# Nanobody mutants against a LysR substrate-binding domain

The target was a LysR substrate-binding domain-containing protein from Secundilactobacillus paracollinoides.

Target sequence: MTPTAAGRAILKEAQTIFTGVDAIKQIAEAQRGHAQVAFACLPCLNDWVIPNTLCQLRQSLPELAVSTTTANSGAIVDQVRADGVPFDIVIQDADDGQHRGVTYQPLFQDQYVLYVGRRSPLYGREMITYADVLAQPYIAYRDEFQTRNGGLTAMIAQRPRPNVQFRTDSLAVMKHLIASDDYVAFFPRYMSQQDSYLQSGAIQRLTVVDQPLTFTVSVVRRRQVALSSQETGVIENLEKVIRSAKLNPTDLKEGVPLSQN

Starting nanobody (VHH), numbered sequentially along the chain: QVQLVESGGGLVQAGGSLRLSCAASGFIFSIYQFGWYRQAPGKQRELVAAILPDDSTYYADFVKGRFTISRGNAKNTVYLQMNSLSVEDTAVYYCATFGLGPGQPYAKYYWGQGTQVTVSS

Predicted structure:
């Protein structure tokens, strides 16, 4: 049965009401001392950055309930704009987010590298071209290369898209198939710092020399909305993990527009 | 501002040599990746050679050992030594860098204006 125009309008209003109910519940929980922080993050942060942050939070803020989800950068920014979460961790968009009611707090800089396994014809190289990537069967994460905005898709928008043979929402499936077959995929370089596939040599990371793939990871938050002390504490512990891992610092300032582009 | 200025192009006979220079300013030279590209009339721009911050080098297959990319960090200059030139090497040669510029969240290309290399037979 297809909803009528009236049915669609009612559903939209019901969704707004449920969002408001959830916000009221969150306020009430904060008054009873049951502090909760929920945020979304990039999937590759879950390999070690997010787990290490959660481990630190257990020591520094032991009464805080934390939940995390994953999404691509576009969906994450939309959630923050819609007042669904107070902040998220994203790859910072080129449009600076100011037109969308958000601001960015830069955390670190990194780059995409190509993961290849021993069955790939690229294994054993250190440097490749973007054309070398196009010649390989590719595994894409979720809706990578299907939208015009966000992360890796935006960075290669002026290039032909990879030859996507599989699509999955599991980084574990991606890495297993890369290690055991000839598929390739782009991964953030920071992820490889604590990756057993690279430590064993089952996967090798390659640098693409003719495509800029360097980016900034940032906190995204609503503009002119103060964070709670608990939310600030989560971000501070994330920053400690980043510093102790010696990820590359950024020269990008909080909230500075990218108007030169 | 990131600026790249190429020089050293010109007319040379087949079998001859040229050395191209790319003077860079407006950024910390030693932490950027550089590349030489070329574009012949009616063709697409193609990578010739690249040099990474750790001085690792990449050469396109058509170079076949004839060209050498290098850099002088004290002079903020990238070089392309081109030997055993042939008519097929005739093109405008561009210096490029890519990486995070000051205040940029994504890496992007920065290009020079190009220098003409013409190889006569």
């Amino acid at each position: 049965m297809t909803p009528t125009a009236a049915g669609r309008a009612i559903l939209k209003e019901a969704q707004t009401i449920f969002t408001g109910v959830d916000a009221i519940k969150q306020i009430a929980e904060a008054q009873r001392g049951h502090a909760q922080v929920a945020f979304a993050c990039l999937p590759c942060l879950n390999d070690w950055v997010i787990p290490n942050t959660l481990c630190q939070l257990r020591q520094s803020l032991p009464e805080l309930a934390v939940s995390t989800t994953t999404a691509n950068s576009g969906a994450i920014v939309d959630q923050v704009r819609a007042d669904g979460v107070p902040f998220d961790i994203v790859i910072q968009d080129a449009d600076d987010g100011q037109h969308r009611g958000v601001t960015y707090q830069p955390l670190f800089q990194d780059q995409y590298v190509l993961y290849v396994g021993r069955r790939s014809p690229l294994y054993g190289r250190e440097m490749i071209t973007y054309a070398d990537v196009l010649a390989q069967p590719y595994i894409a994460y979720r809706d990578e290369f299907q939208t015009r905005n966000g992360g890796l898709t935006a960075m290669i928008a002026q290039r032909p898209r990879p030859n996507v043979q599989f699509r999955t929402d599991s980084l574990a499936v991606m890495k297993h198939l890369i290690a055991s077959d000839d598929y390739v995929a782009f991964f953030p370089r920071y992820m490889s710092q604590q990756d057993s596939y690279l430590q064993s040599g089952a996967i090798q990371r390659l640098t693409v020399v003719d495509q800029p793939l360097t980016f900034t990871v940032s906190v995204v938050r609503r503009r002119q909305v103060a964070l709670s002390s608990q939310e600030t504490g989560v971000i501070e512990n994330l920053e400690k993990v980043i510093r102790s891992a010696k990820l590359n610092p950024t020269d990008l300032k909080e909230g500075v527009p990218l108007s030169q582009n | 501002q990131v600026q790249l200025v190429e020089s050293g192009g010109g007319l040379v006979q087949a079998g001859g040599s040229l050395r191209l220079s790319c003077a860079a300013s407006g950024f910390i030279f030693s932490i950027y990746q550089f590349g030489w590209y070329r574009q012949a009339p009616g063709k697409q721009r193609e990578l010739v050679a690249a040099i990474l911050p750790d001085d690792s080098t990449y050469y396109a297959d058509f170079v076949k050992g004839r060209f050498t990319i290098s850099r002088g960090n004290a002079k903020n200059t990238v070089y392309l030594q081109m030997n055993s030139l042939s008519v097929e090497d005739t093109a405008v040669y561009y210096c490029a860098t890519f990486g995070l510029g000051p205040g940029q969240p994504y890496a992007k290309y920065y290009w020079g204006q190009g220098t003409q290399v013409t190889v006569s037979s």

All structures and binding outcomes here were computational predictions, and none was measured.

## CDR2 and CDR3

The first nanobody mutant, S56W in CDR2, scored far below the starting sequence. S56 had rested against the target's M127, and with tryptophan the complex could not be modelled reliably. The large indole ring probably did not fit there.

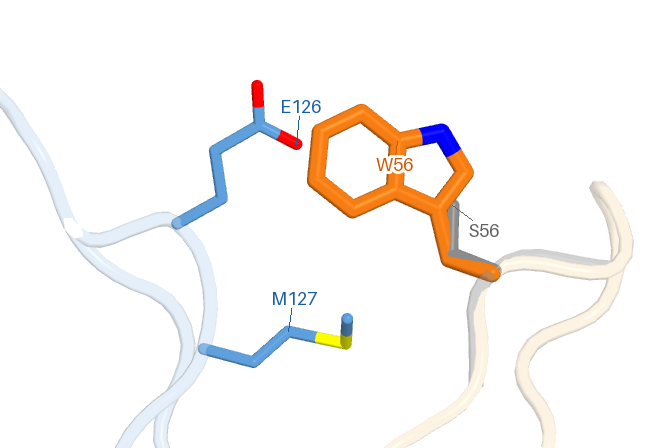
S56W near target E126 and M127, overlaid on the parent's pose, with the old side chain gray, the new one orange and target residues blue. Each close-up shows one of several predicted models, with close polar atoms joined by dashes; only those that persist from model to model count as bonds in the text.

With K108R in CDR3, predicted affinity fell sharply. K108 had only grazed target P212, yet the mutant had no dependable binding mode. The charge was unchanged, and so light a contact did not explain the loss.

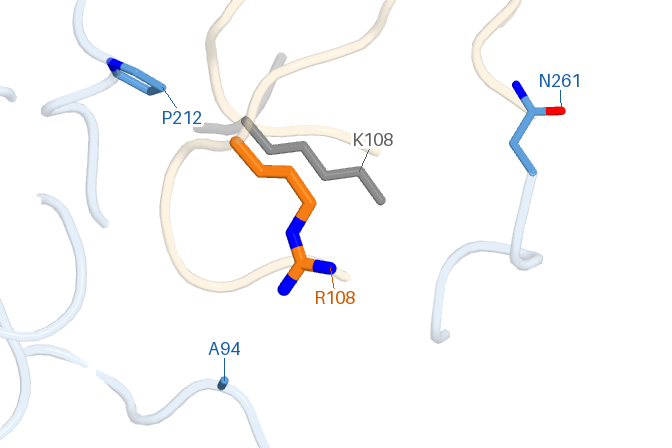
K108R with target A94, P212 and N261.

Combining L52P in CDR2 with P105A and A107L in CDR3 was predicted to impair binding severely. L52 had packed against target M127, P105 against target Q92 and A94, and A107 against target P212 and T214. The backbones of P105 and A107 had also hydrogen-bonded to target T216 and T214, respectively. No convincing complex emerged, and the damage could not be assigned to one mutation.

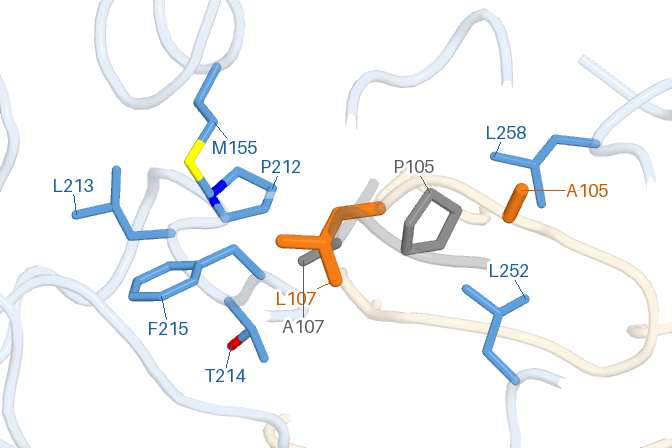
P105A and A107L overlaid on the parent's pose, with target residues including M155 and P212 to F215.

## CDR3 along the target's T214–T216 strand

Y106F greatly underperformed the parent sequence in silico. The tyrosine had sat among target I91, Q92, M155 and F215 and hydrogen-bonded to the backbone of target G151. Phenylalanine kept the ring but gave no reliable pose, suggesting that the hydroxyl helped anchor the loop.

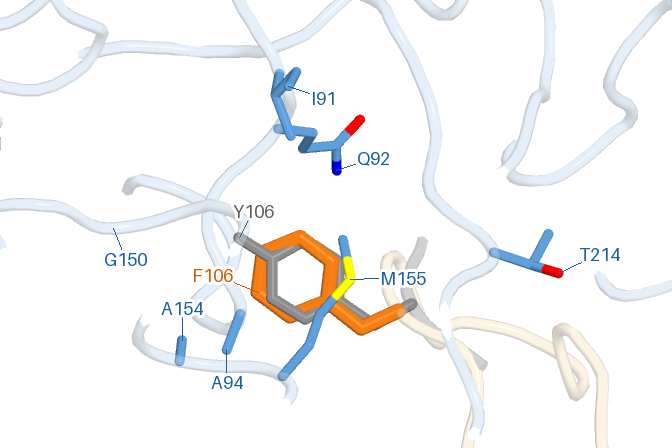
Y106F among target residues including I91, Q92, A154 and M155.

P105A alone raised predicted affinity and became the new parent sequence. Alanine kept the packing on target Q92 and A94 and added D93, although the hydrogen bonds to target T216 were absent from this model. The binder's L100 gained target F215, and its Y106 exchanged target I91 for A154. A small residue free of proline's ring may have let the loop settle better. The result also implicated L52P, A107L or their combination with P105A in the triple mutant's loss.

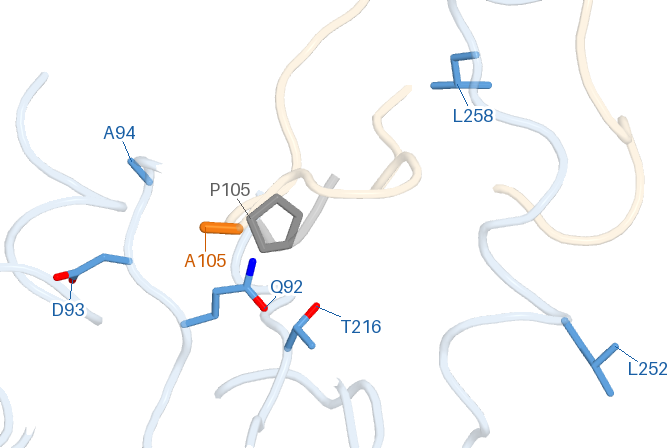
P105A with target residues including Q92, D93, A94 and T216.

On this new parent, A107K scored far lower. A107 had made a main-chain hydrogen bond with target T214, whereas the lysine mutant could not be placed with confidence. Where two backbones ran so close, a long, charged side chain was probably hard to accommodate.

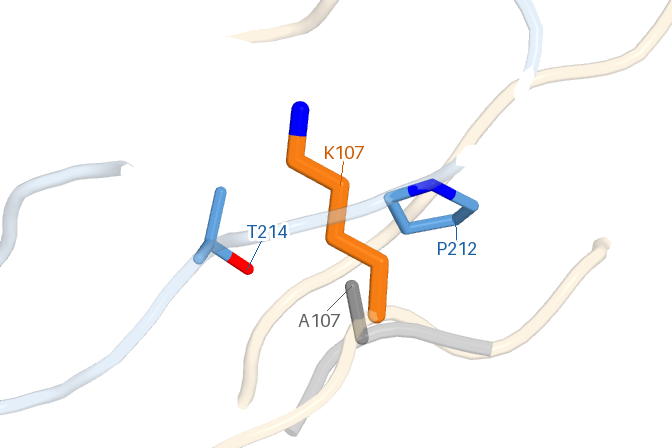
A107K beside target P212 and T214.

Q104V caused a steep fall in predicted affinity. Glutamine had only brushed target T216, and valine made no lasting contact, but the nanobody shifted and its A105 lost target A94. The β-branched valine may have altered the loop's shape.

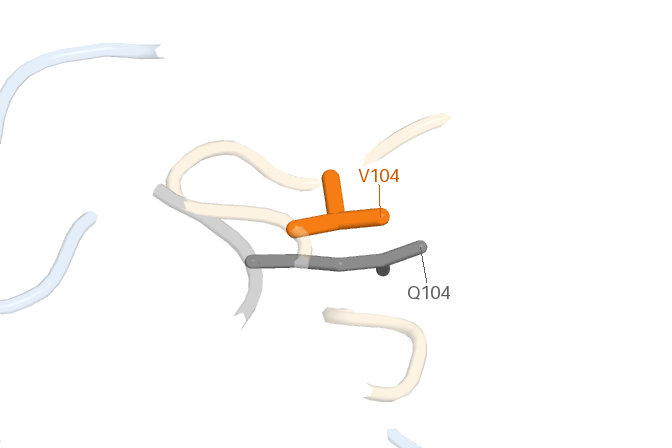
Q104V, with no target residue close enough to be drawn.

A mutant carrying Y32F in CDR1 with G101L and Y106A in CDR3 scored far below the parent sequence. Y32 had leaned on target L258, and G101 had skimmed target P257. Y106 had packed against target A94, G151, A154 and M155 while keeping its hydrogen bond. The mutant's placement was uncertain. Given the Y106F result, losing that tyrosine was a plausible cause, though it was not isolated here.

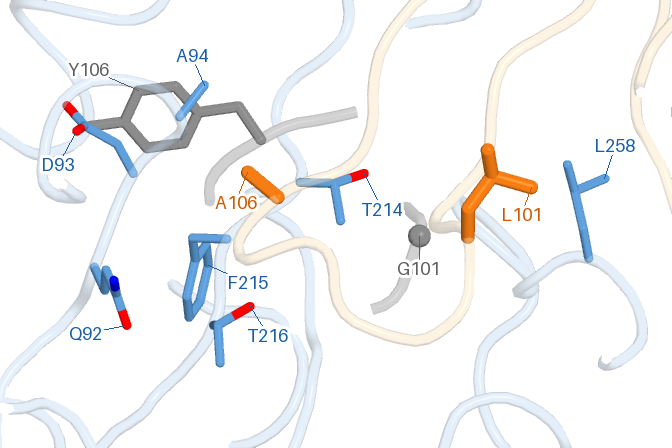
Y106A and G101L with target Q92 to A94, T214 to T216 and L258.

## The CDR3 loop and its neighbours

F98I, near the start of CDR3, was predicted to improve binding and was carried forward. Isoleucine retained the contact with target P212 and added target E254. Elsewhere, binder I31 gained target V256, while binder L47 lost target D210. A more compact hydrophobic side chain may have suited the surface around P212 better than an aromatic ring.

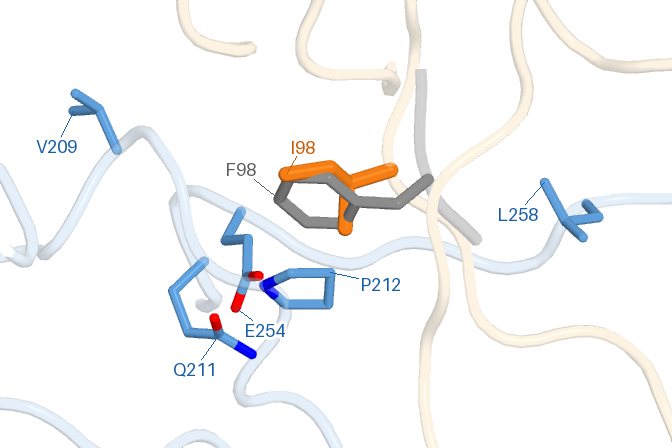
F98I with target V209, Q211, P212, E254 and L258.

With G99Y, predicted affinity rose, and the mutation joined the parent sequence. A faint contact with target V256 gave way to a faint one with P257, which binder I31 now packed against. These contacts explained little, but replacing a flexible glycine may have steadied CDR3.

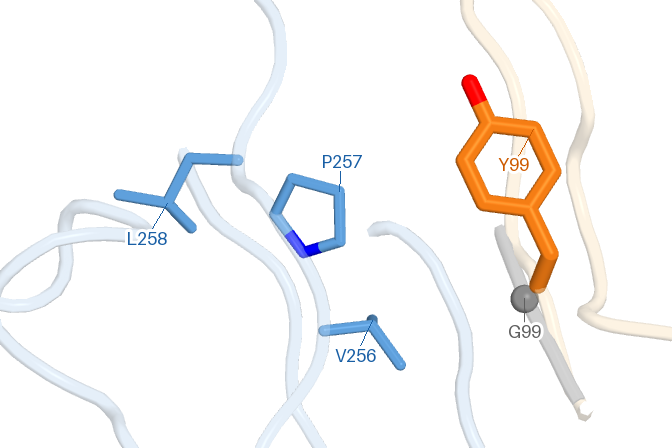
G99Y near target V256, P257 and L258.

A105K underperformed by a wide margin in silico. Alanine had fitted against target Q92, D93 and A94, and in this parent its backbone bonded to that of target T216. Lysine left no well-defined complex, so its bulk probably outweighed any attraction to the acidic D93.

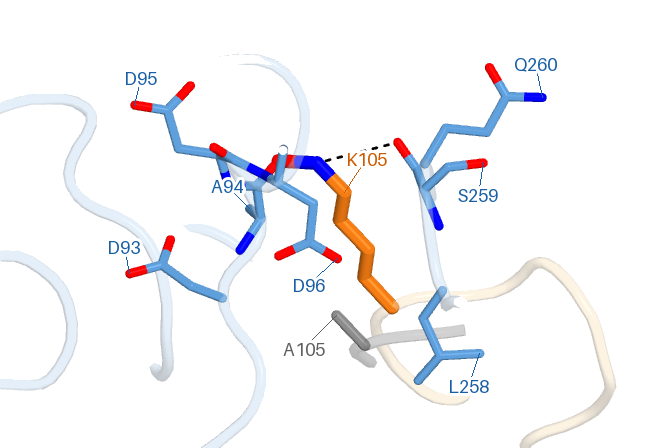
A105K with target D93 to D96 and L258 to Q260.

Together, Y32N and F34M in CDR1 and G101P in CDR3 outperformed the parent sequence in silico, and all three were kept. Position 32 gave up its packing on target P257, position 34 made no stable contact before or after, and P101 lightly touched target Q109. Binder Q33 gained packing on target V209, and the backbone of binder G103 bonded to target Q92. Meanwhile, binder I31 and A105 lost target P257 and A94, respectively. The benefit may have come from reshaped loops, but no single mutation could be credited.

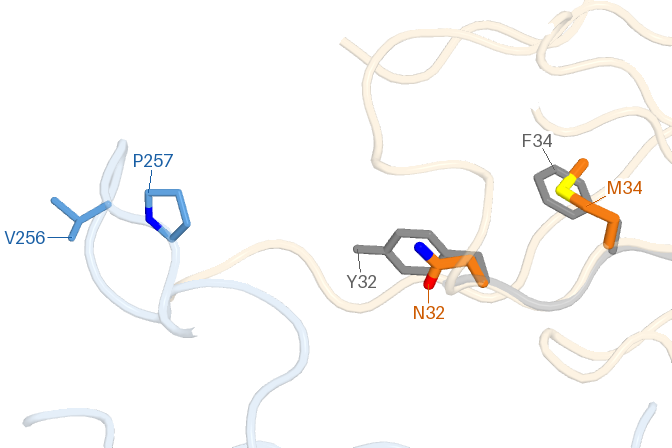
Y32N and F34M with target V256 and P257.

A105K, repeated on the updated parent, was predicted to impair binding heavily. A105 had still packed on target Q92 and D93 and bonded to target T216, and lysine again yielded no trustworthy pose. The apparent need for a small residue thus held in both backgrounds.

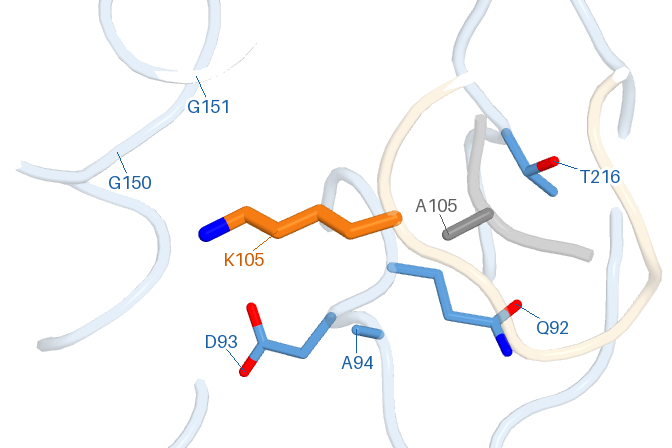
A105K with target Q92 to A94, G150, G151 and T216.

Predicted affinity dropped sharply when D55G in CDR2 was combined with I98F and L100F in CDR3. Neither residue at position 55 engaged the target. F98 spread from target P212 across V209 to Q211, and binder Y37 and L47 reached target D210. F100 kept leucine's packing on target Q109, T214 and F215 but lost its backbone hydrogen bond to Q109. Also lost were the backbone bonds from binder G103 and Q104 to target Q92 and T216, and binder Q33's packing on target V209. The added packing apparently did not make up for these losses.

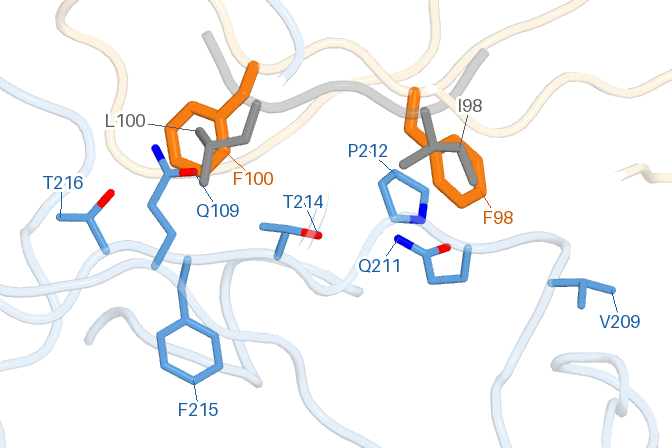
L100F and I98F with target residues including Q109, V209, P212 and F215.

## The M127 patch and the strand edge

S56G in CDR2 left predicted affinity about the same, and the parent sequence kept its serine. Packing on target M127 dwindled to a light touch, while binder I31 picked up target T250. Alongside S56W, this suggested that small size mattered more here than the serine hydroxyl.

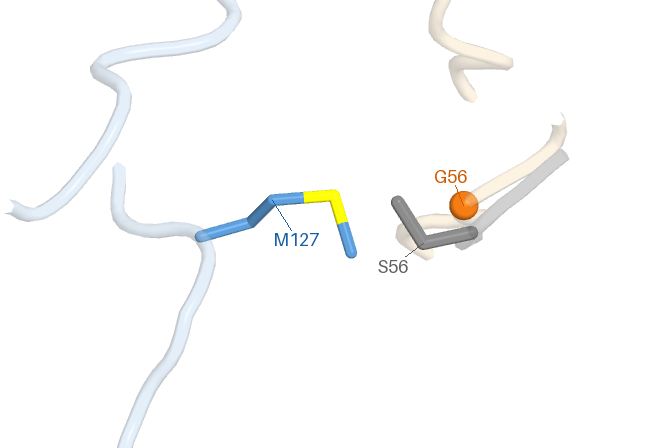
S56G beside target M127.

The CDR2 mutant Y58Q scored far below the parent. The tyrosine had covered target M127, T129 and V209, and with glutamine no credible binding mode was found. A flexible, polar amide was probably a poor substitute for a broad ring on this largely nonpolar patch.

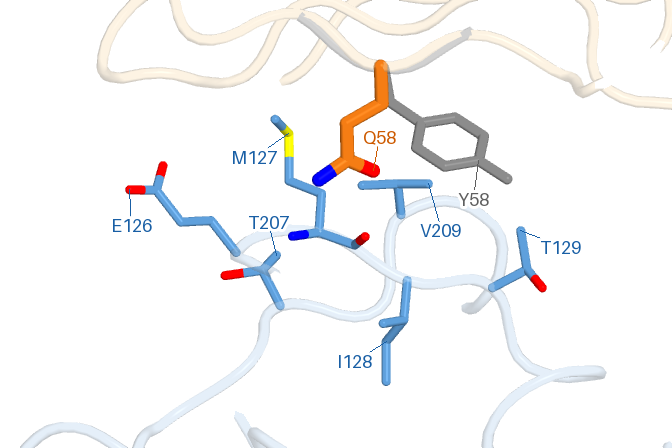
Y58Q overlaid on the parent's pose, with target E126 to T129, T207 and V209.

A107N in CDR3 lowered predicted affinity greatly. Asparagine preserved alanine's packing and main-chain bond with target T214, and added packing on target P212 and hydrogen bonds to target L213 and T214. The contacts therefore did not explain the result. As with lysine, a larger polar group may have been costly to bury there.

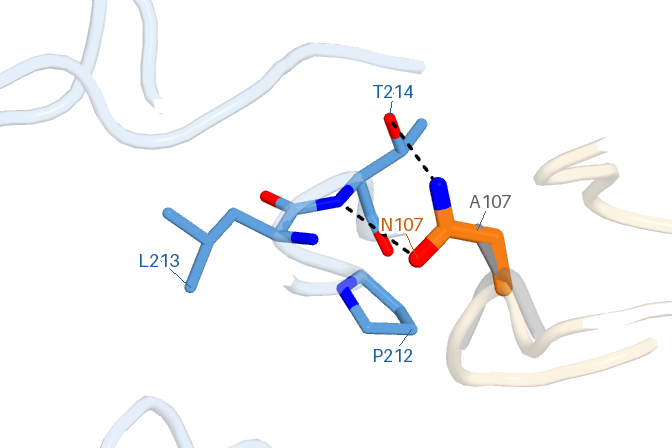
A107N with target P212, L213 and T214.

## The complete interface

The best design carried Y32N, F34M, F98I, G99Y, G101P and P105A. It far outperformed the starting nanobody in silico, and its interface was modelled with confidence.

Final sequence: QVQLVESGGGLVQAGGSLRLSCAASGFIFSINQMGWYRQAPGKQRELVAAILPDDSTYYADFVKGRFTISRGNAKNTVYLQMNSLSVEDTAVYYCATIYLPPGQAYAKYYWGQGTQVTVSS

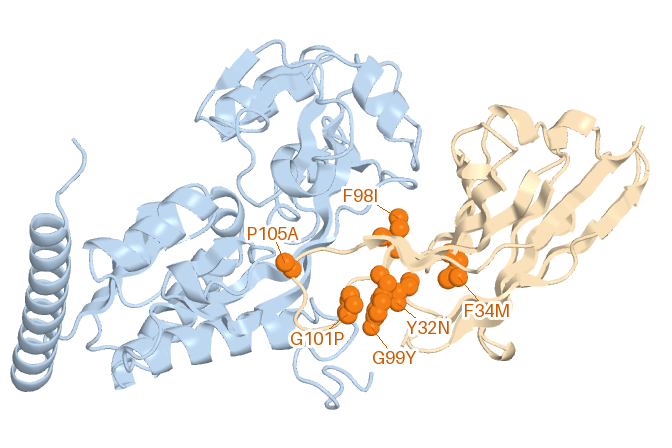
The final complex, with the target pale blue, the binder pale orange and side chains that differ from the start as orange spheres.

## What the target wanted from a binder

The predictions favored a CDR3 held by its backbone, with binder L100 bonding to target Q109, G103 to target Q92, Q104 and A105 to target T216, and A107 to target T214. Alanine did best among the residues tried at 105 and 107. Position 106 called for tyrosine, with its ring against target A94, A154, M155 and F215 and its hydroxyl reaching target G151. Isoleucine was preferred to phenylalanine at 98, against target P212, and tyrosine to glycine at 99.

In CDR2, the favored arrangement placed hydrophobic L52, a small residue at 56 and aromatic Y58 around target M127. Binder Q33 and Y109 bonded to the target backbone at V209 and D210, though neither was varied.

The predictions disfavored tryptophan at 56, glutamine at 58, lysine at 105, larger polar residues at 107 and removal of the Y106 hydroxyl. Q104V and K108R showed that lightly contacting positions were not necessarily free to change, and extra contacts alone did not ensure higher predicted affinity.